Nanobody design against bacterial adenylate kinase

The target was a bacterial adenylate kinase, an enzyme that transfers phosphate between adenine nucleotides. The site spanned several helices and loops bearing both hydrophobic and charged side chains. All structures and outcomes here were predicted by a model, and none was measured.

Target sequence: MSQPARFRTLLILGAPGSGKGTQGKVLGAIPRFHHLACGDVFRSLDTRTPLGQKFVEYSSRGELVPDDLTVQLWHANINQRVDGHVFKPEIDFLVLDGIPRNVEQAKLMEKDIEVLKVFHLSCPDRTELARRLRKRALKDNRFDDANEAVIQQRFATYEAETKPILDYYAGDRICQIDASQPPAKVLYDIIAGVMTLEAWRDIEKMRV

Starting nanobody, 112 residues: EVQLVESGGGLVQAGGSLRLSCVASGILSFIEFTAWYRQPPGNERDWVATINRDNTYYADSVKGRFTVSRDNAKNTLYLQMNSLEPEDTATYYCWDELIEIWGQGTLVTVSS

Numbering runs sequentially along each chain, without an antibody scheme. Each candidate was built from the running best and compared with it, and every substitution was in the nanobody.

The first candidate had threonine in place of Phe33 (CDR1) and isoleucine in place of Tyr57 (CDR2). Both rings had rested on the target's Val150 and Gln153, with Phe33 also reaching Arg154 and Tyr57 reaching Ala149. The calculation disfavored the pair and found no reliable pose. Smaller, branched side chains may have covered this helical surface poorly.

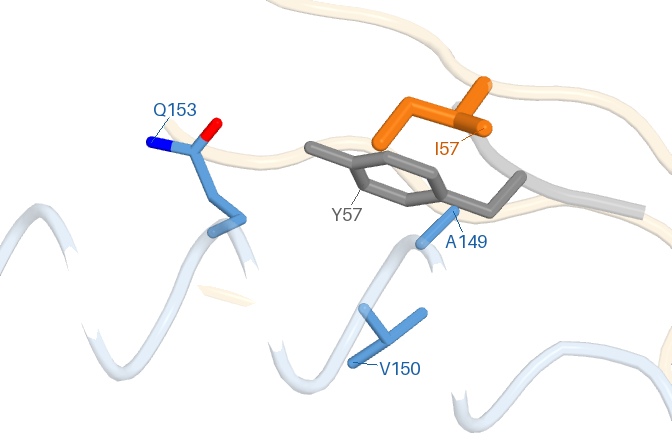
Isoleucine in place of Tyr57 by the target's Ala149, Val150 and Gln153, with the old side chain gray, the new one orange and target residues blue. In every panel, a dashed line is a polar contact in that particular model; the text counts only contacts that most of the models share.

In CDR3, aspartate was tried in place of Glu97, which formed a salt bridge with the target's Arg154, and leucine in place of Ile99, which lay against its Phe42 and Arg43. This candidate was more likely to bind, by the model, and became the running best. Both residues kept those contacts, including a backbone hydrogen bond from position 99 to Arg43. Similar chemistry in a different shape may have fitted better, though neither substitution was tested alone.

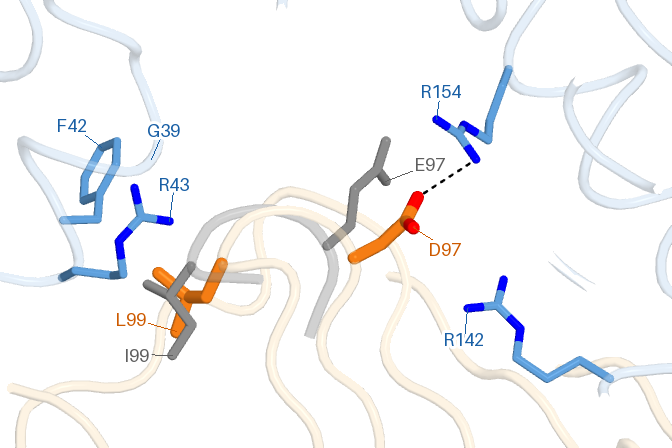
Aspartate in place of Glu97 and leucine in place of Ile99, near the target's Phe42, Arg43 and Arg154.

Next came phenylalanine in place of Ile31 (CDR1) and alanine in place of Leu98 (CDR3), two residues that touched the target's Phe42. The calculation strongly disfavored them, and the binder's position became uncertain. Alanine probably left Phe42 less covered, while the new ring may have been hard to accommodate.

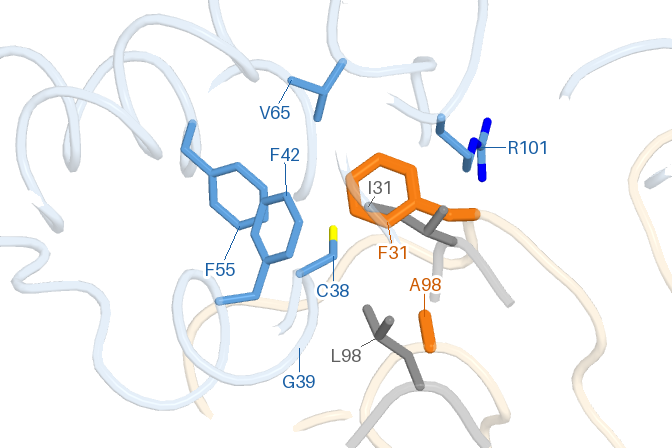
Phenylalanine in place of Ile31 and alanine in place of Leu98, around the target's Cys38, Phe42 and Val65.

Threonine in place of Asn55, a CDR2 residue that grazed the target's Gln153, was combined with asparagine in place of Leu99, which lay on its Phe42 and Arg43. Binding was much less likely, by the model, and no dependable pose emerged. A polar amide was probably a poor partner for the Phe42 ring.

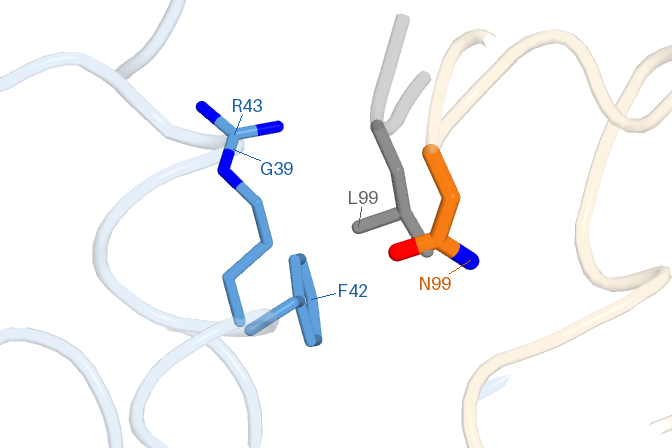
Asparagine in place of Leu99, beside the target's Gly39, Phe42 and Arg43.

Another candidate carried aspartate in place of Glu32, the CDR1 salt-bridge partner of the target's Arg101, and phenylalanine in place of Tyr57, which by then hydrogen-bonded to its Gln153. Predicted stability was about the same, so the running best stayed. The salt bridge survived, and Phe57 covered the target's Ala149, Val150 and Gln153 without the hydrogen bond, suggesting that the ring mattered more than the hydroxyl.

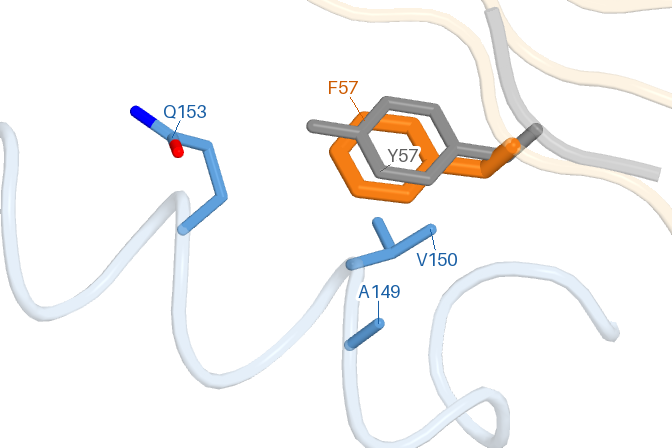
Phenylalanine in place of Tyr57, by the target's Ala149, Val150 and Gln153.

Glutamate in place of Ile27 (CDR1), leucine in place of Glu32 and glutamine in place of Glu100 (CDR3) were tried together. Ile27 had touched the target's Thr47 and Phe55, Glu32 had paired with its Arg101, and Glu100 had no consistent partner. The set was predicted to destabilize the complex greatly and gave no trustworthy pose. Putting a charge against a largely nonpolar patch was one plausible cause.

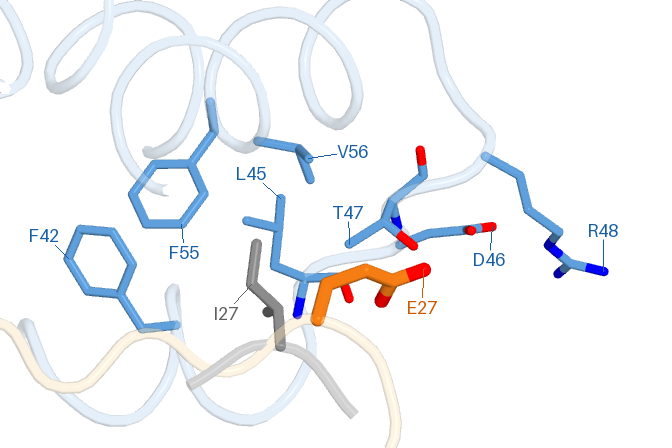
Glutamate in place of Ile27, overlaid on the earlier pose near the target's Leu45, Thr47 and Phe55.

Arginine in place of Ile31, which touched the target's Phe42, was then paired with aspartate in place of Glu32, the partner of its Arg101. The calculation disfavored this candidate. Asp32 held the salt bridge, while Arg31 lay against the target's Leu64 instead of Phe42. Losing that hydrophobic contact may have been costly in this setting.

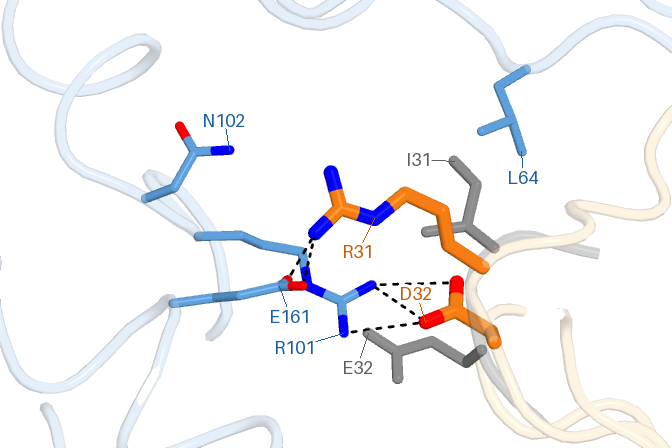
Arginine in place of Ile31 and aspartate in place of Glu32 near the target's Leu64, Arg101 and Glu161, with the old binder overlaid on the new pose.

Isoleucine in place of Tyr57 returned, now with tryptophan in place of Leu99. The old residues had met the target's Ala149, Val150 and Gln153, and its Phe42 and Arg43, respectively. The model rated this candidate much less likely to bind and could not place it reliably. Position 57 may have missed its ring, and tryptophan may have crowded position 99.

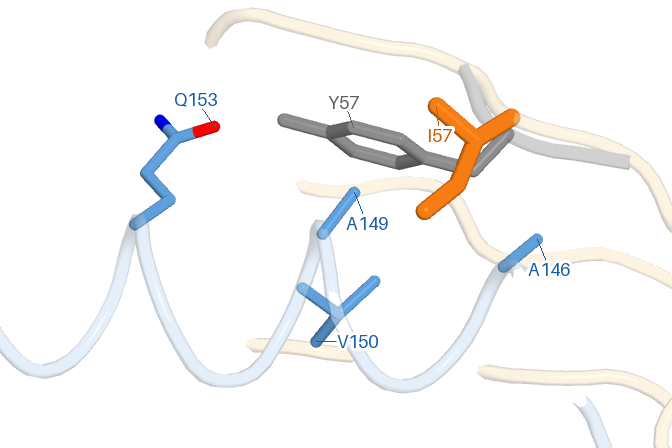
Isoleucine in place of Tyr57, overlaid on the earlier pose by the target's Ala149, Val150 and Gln153.

Tyrosine in place of Phe33 came with lysine in place of Arg53 (CDR2). Phe33 had covered the target's Val150, Gln153 and Arg154, while Arg53 touched its Leu64 and hydrogen-bonded to its Gly62 backbone. The calculation showed no clear preference, and neither was kept. Tyr33 still met Val150 and Arg154, but Lys53 only brushed Gly62, so the arginine's contacts appeared dispensable here.

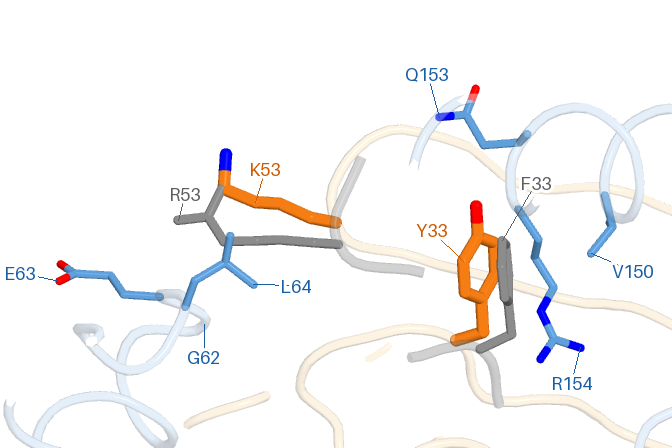
Tyrosine in place of Phe33 and lysine in place of Arg53, near the target's Gly62, Leu64, Val150 and Arg154.

Leucine was tried in place of Ile31, which touched the target's Phe42, along with lysine in place of Asn52, a CDR2 residue that skimmed its Gln153. These were predicted to destabilize the complex severely. With no credible pose, the contacts offered no explanation.

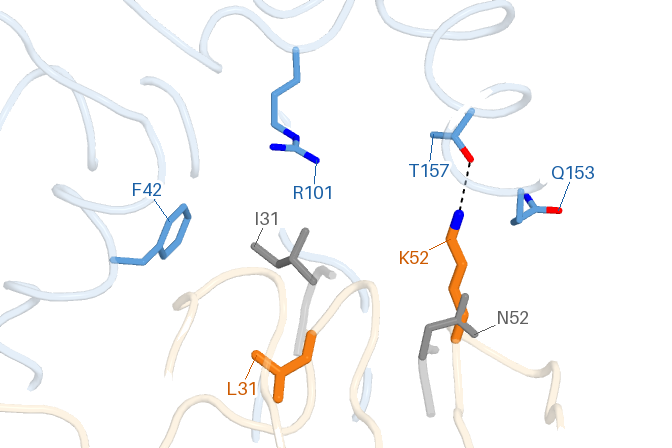
Leucine in place of Ile31 and lysine in place of Asn52, near the target's Phe42, Arg101 and Gln153.

Within CDR1, a candidate combined methionine in place of Ile27, arginine in place of Ser29 and leucine in place of Phe33. Ile27 had touched the target's Thr47 and Phe55, Ser29 had grazed Phe55, and Phe33 had covered the target's Val150, Gln153 and Arg154. It was heavily disfavored by the calculation, with no well-defined pose. Losing the ring at 33 was a possible cause, though any of the three could have contributed.

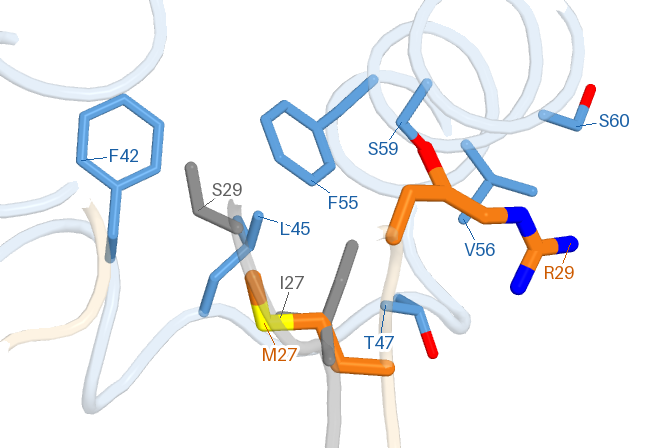
Methionine in place of Ile27 and arginine in place of Ser29, near the target's Thr47, Phe55 and Ser59.

Valine in place of Phe30, a CDR1 residue by then without a consistent target contact, accompanied arginine in place of Ile31, which touched the target's Phe42. The pair was predicted to stabilize the complex and entered the running best. Val30 met the target's Ser59 and Gly62. Arg31 lay on the target's Leu64 and formed a salt bridge with its Glu161, despite the like charge of Arg101 nearby. Since Arg31 had been disfavored alongside Asp32, its value seemed to depend on its neighbors, with the smaller valine perhaps letting the loop settle differently.

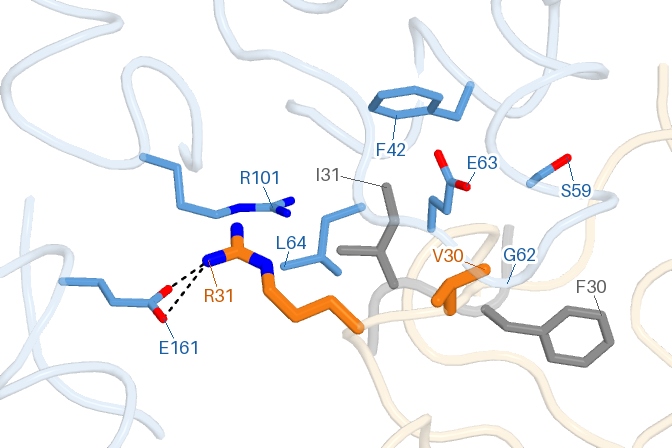
Valine in place of Phe30 and arginine in place of Ile31, near the target's Ser59, Gly62, Leu64 and Glu161.

Glutamate in place of Arg31 and phenylalanine in place of Glu32 altered the residues that paired with the target's Glu161 and Arg101. Binding was about as likely as before, by the model, and the running best stood. Glu31 still touched the target's Leu64 but sat near the like-charged Glu161, and Phe32 rested on Arg101. That ring contact may have offset the lost salt bridges, which did not appear essential.

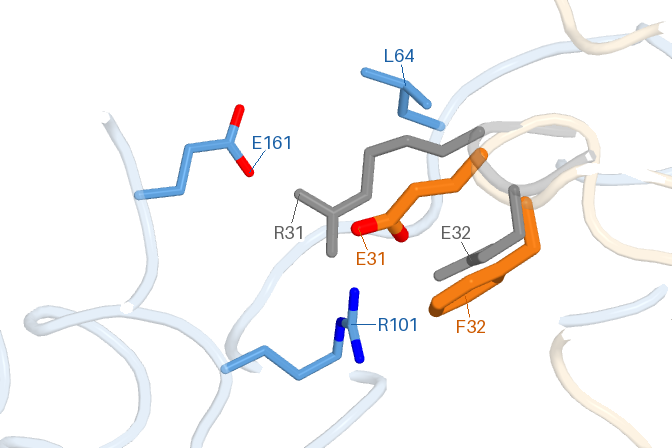
Glutamate in place of Arg31 and phenylalanine in place of Glu32, near the target's Leu64, Arg101 and Glu161.

In CDR2, tryptophan in place of Tyr57, arginine in place of Tyr58 and lysine in place of Ala59 came together. Tyr57 had covered the target's Ala149 and Val150, Tyr58 had brushed its Asn147, and Ala59 had no steady partner. The calculation favored the trio, which was carried forward. The pose shifted, with Trp57 on the target's Val150 and Gln153, Arg58 grazing its Asp144 and Ala146, and Lys59 forming a salt bridge with Asp144. The broader ring and new charge pair may have outweighed the backbone hydrogen bonds that the binder's Tyr37 lost.

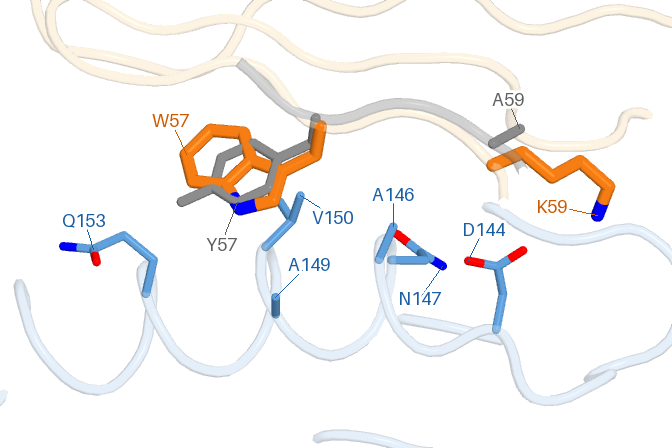
Tryptophan in place of Tyr57 and lysine in place of Ala59, near the target's Asp144, Val150 and Gln153.

Aspartate in place of Glu32, still the partner of the target's Arg101, was tried with glutamine in place of Thr34, a CDR1 residue with no lasting target contact. This candidate was more likely to bind, by the model, and became the running best. Asp32 kept the salt bridge, and Gln34 found no partner. Elsewhere, the binder's Ile27 traded the target's Phe42 for Thr47 and Val56, and its Leu98 reached the target's Cys38, suggesting an indirect effect on how the loops sat.

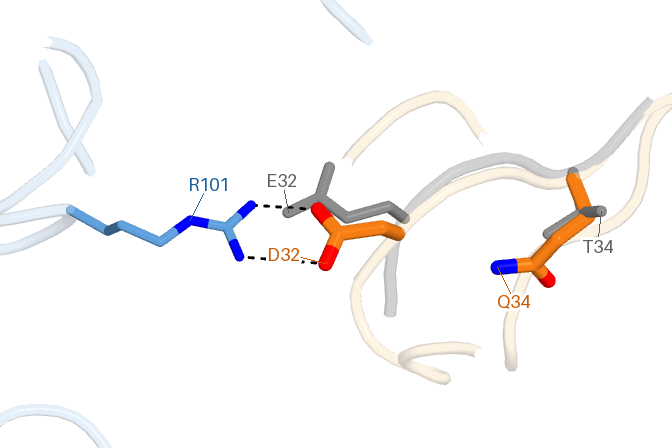
Aspartate in place of Glu32 and glutamine in place of Thr34, with the target's Arg101.

Methionine in place of Arg58, which grazed the target's Ala146, was paired with tyrosine in place of Leu99, which lay on its Phe42 and Arg43. They were predicted to destabilize the complex and were dropped. Both positions kept their contacts, but the binder's Ile27 lost the target's Leu45, Thr47 and Val56. The bulkier tyrosine may have displaced CDR1.

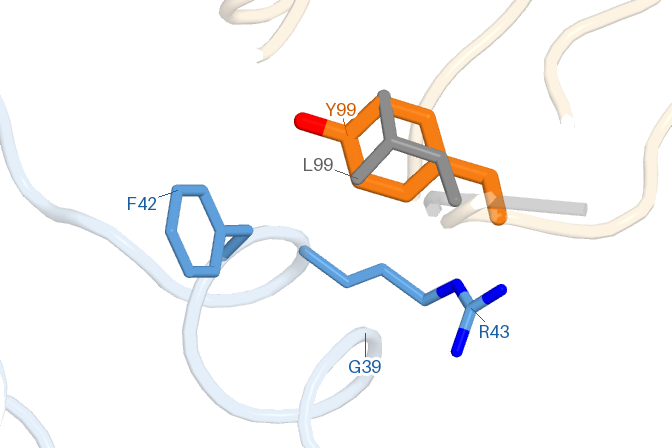
Tyrosine in place of Leu99, beside the target's Gly39, Phe42 and Arg43.

The best design overall carried Val30, Arg31, Asp32, Gln34, Trp57, Arg58, Lys59, Asp97 and Leu99. By the model, it was far more likely to bind than the starting nanobody, and its interface was predicted with confidence.

Final sequence: EVQLVESGGGLVQAGGSLRLSCVASGILSVRDFQAWYRQPPGNERDWVATINRDNTWRKDSVKGRFTVSRDNAKNTLYLQMNSLEPEDTATYYCWDDLLEIWGQGTLVTVSS

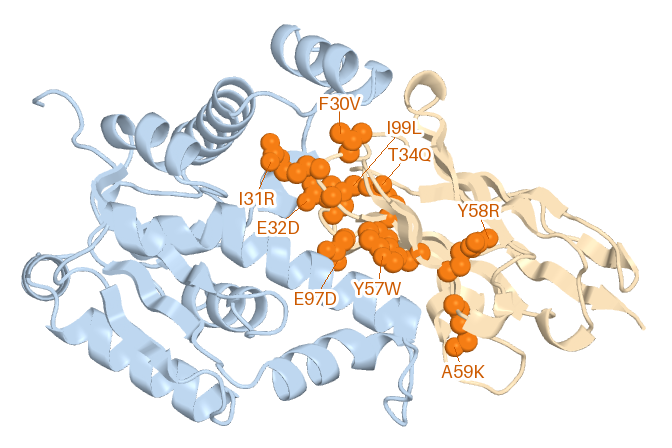
The final complex, with the target pale blue, the binder pale orange and the side chains that differ from the start as orange spheres.

Because substitutions always came in groups, the preferences at single positions remain inferences. The predictions favored aromatic rings at binder positions 33 and 57, over the target's Val150 and Gln153, and leucines at 98 and 99, against its Phe42. They also favored keeping the binder's Ile27 by the target's Leu45, Thr47 and Val56, and pairing Val30 with Arg31 near the target's Leu64. Charges in the best design were complementary: the binder's Asp97 met the target's Arg136 and Arg154, Lys59 met Asp144, and the more replaceable Arg31 and Asp32 met Glu161 and Arg101. The predictions argued against nonaromatic residues at 33 or 57, alanine at 98, asparagine or bulky rings at 99, glutamate or methionine at 27, and phenylalanine or leucine at 31.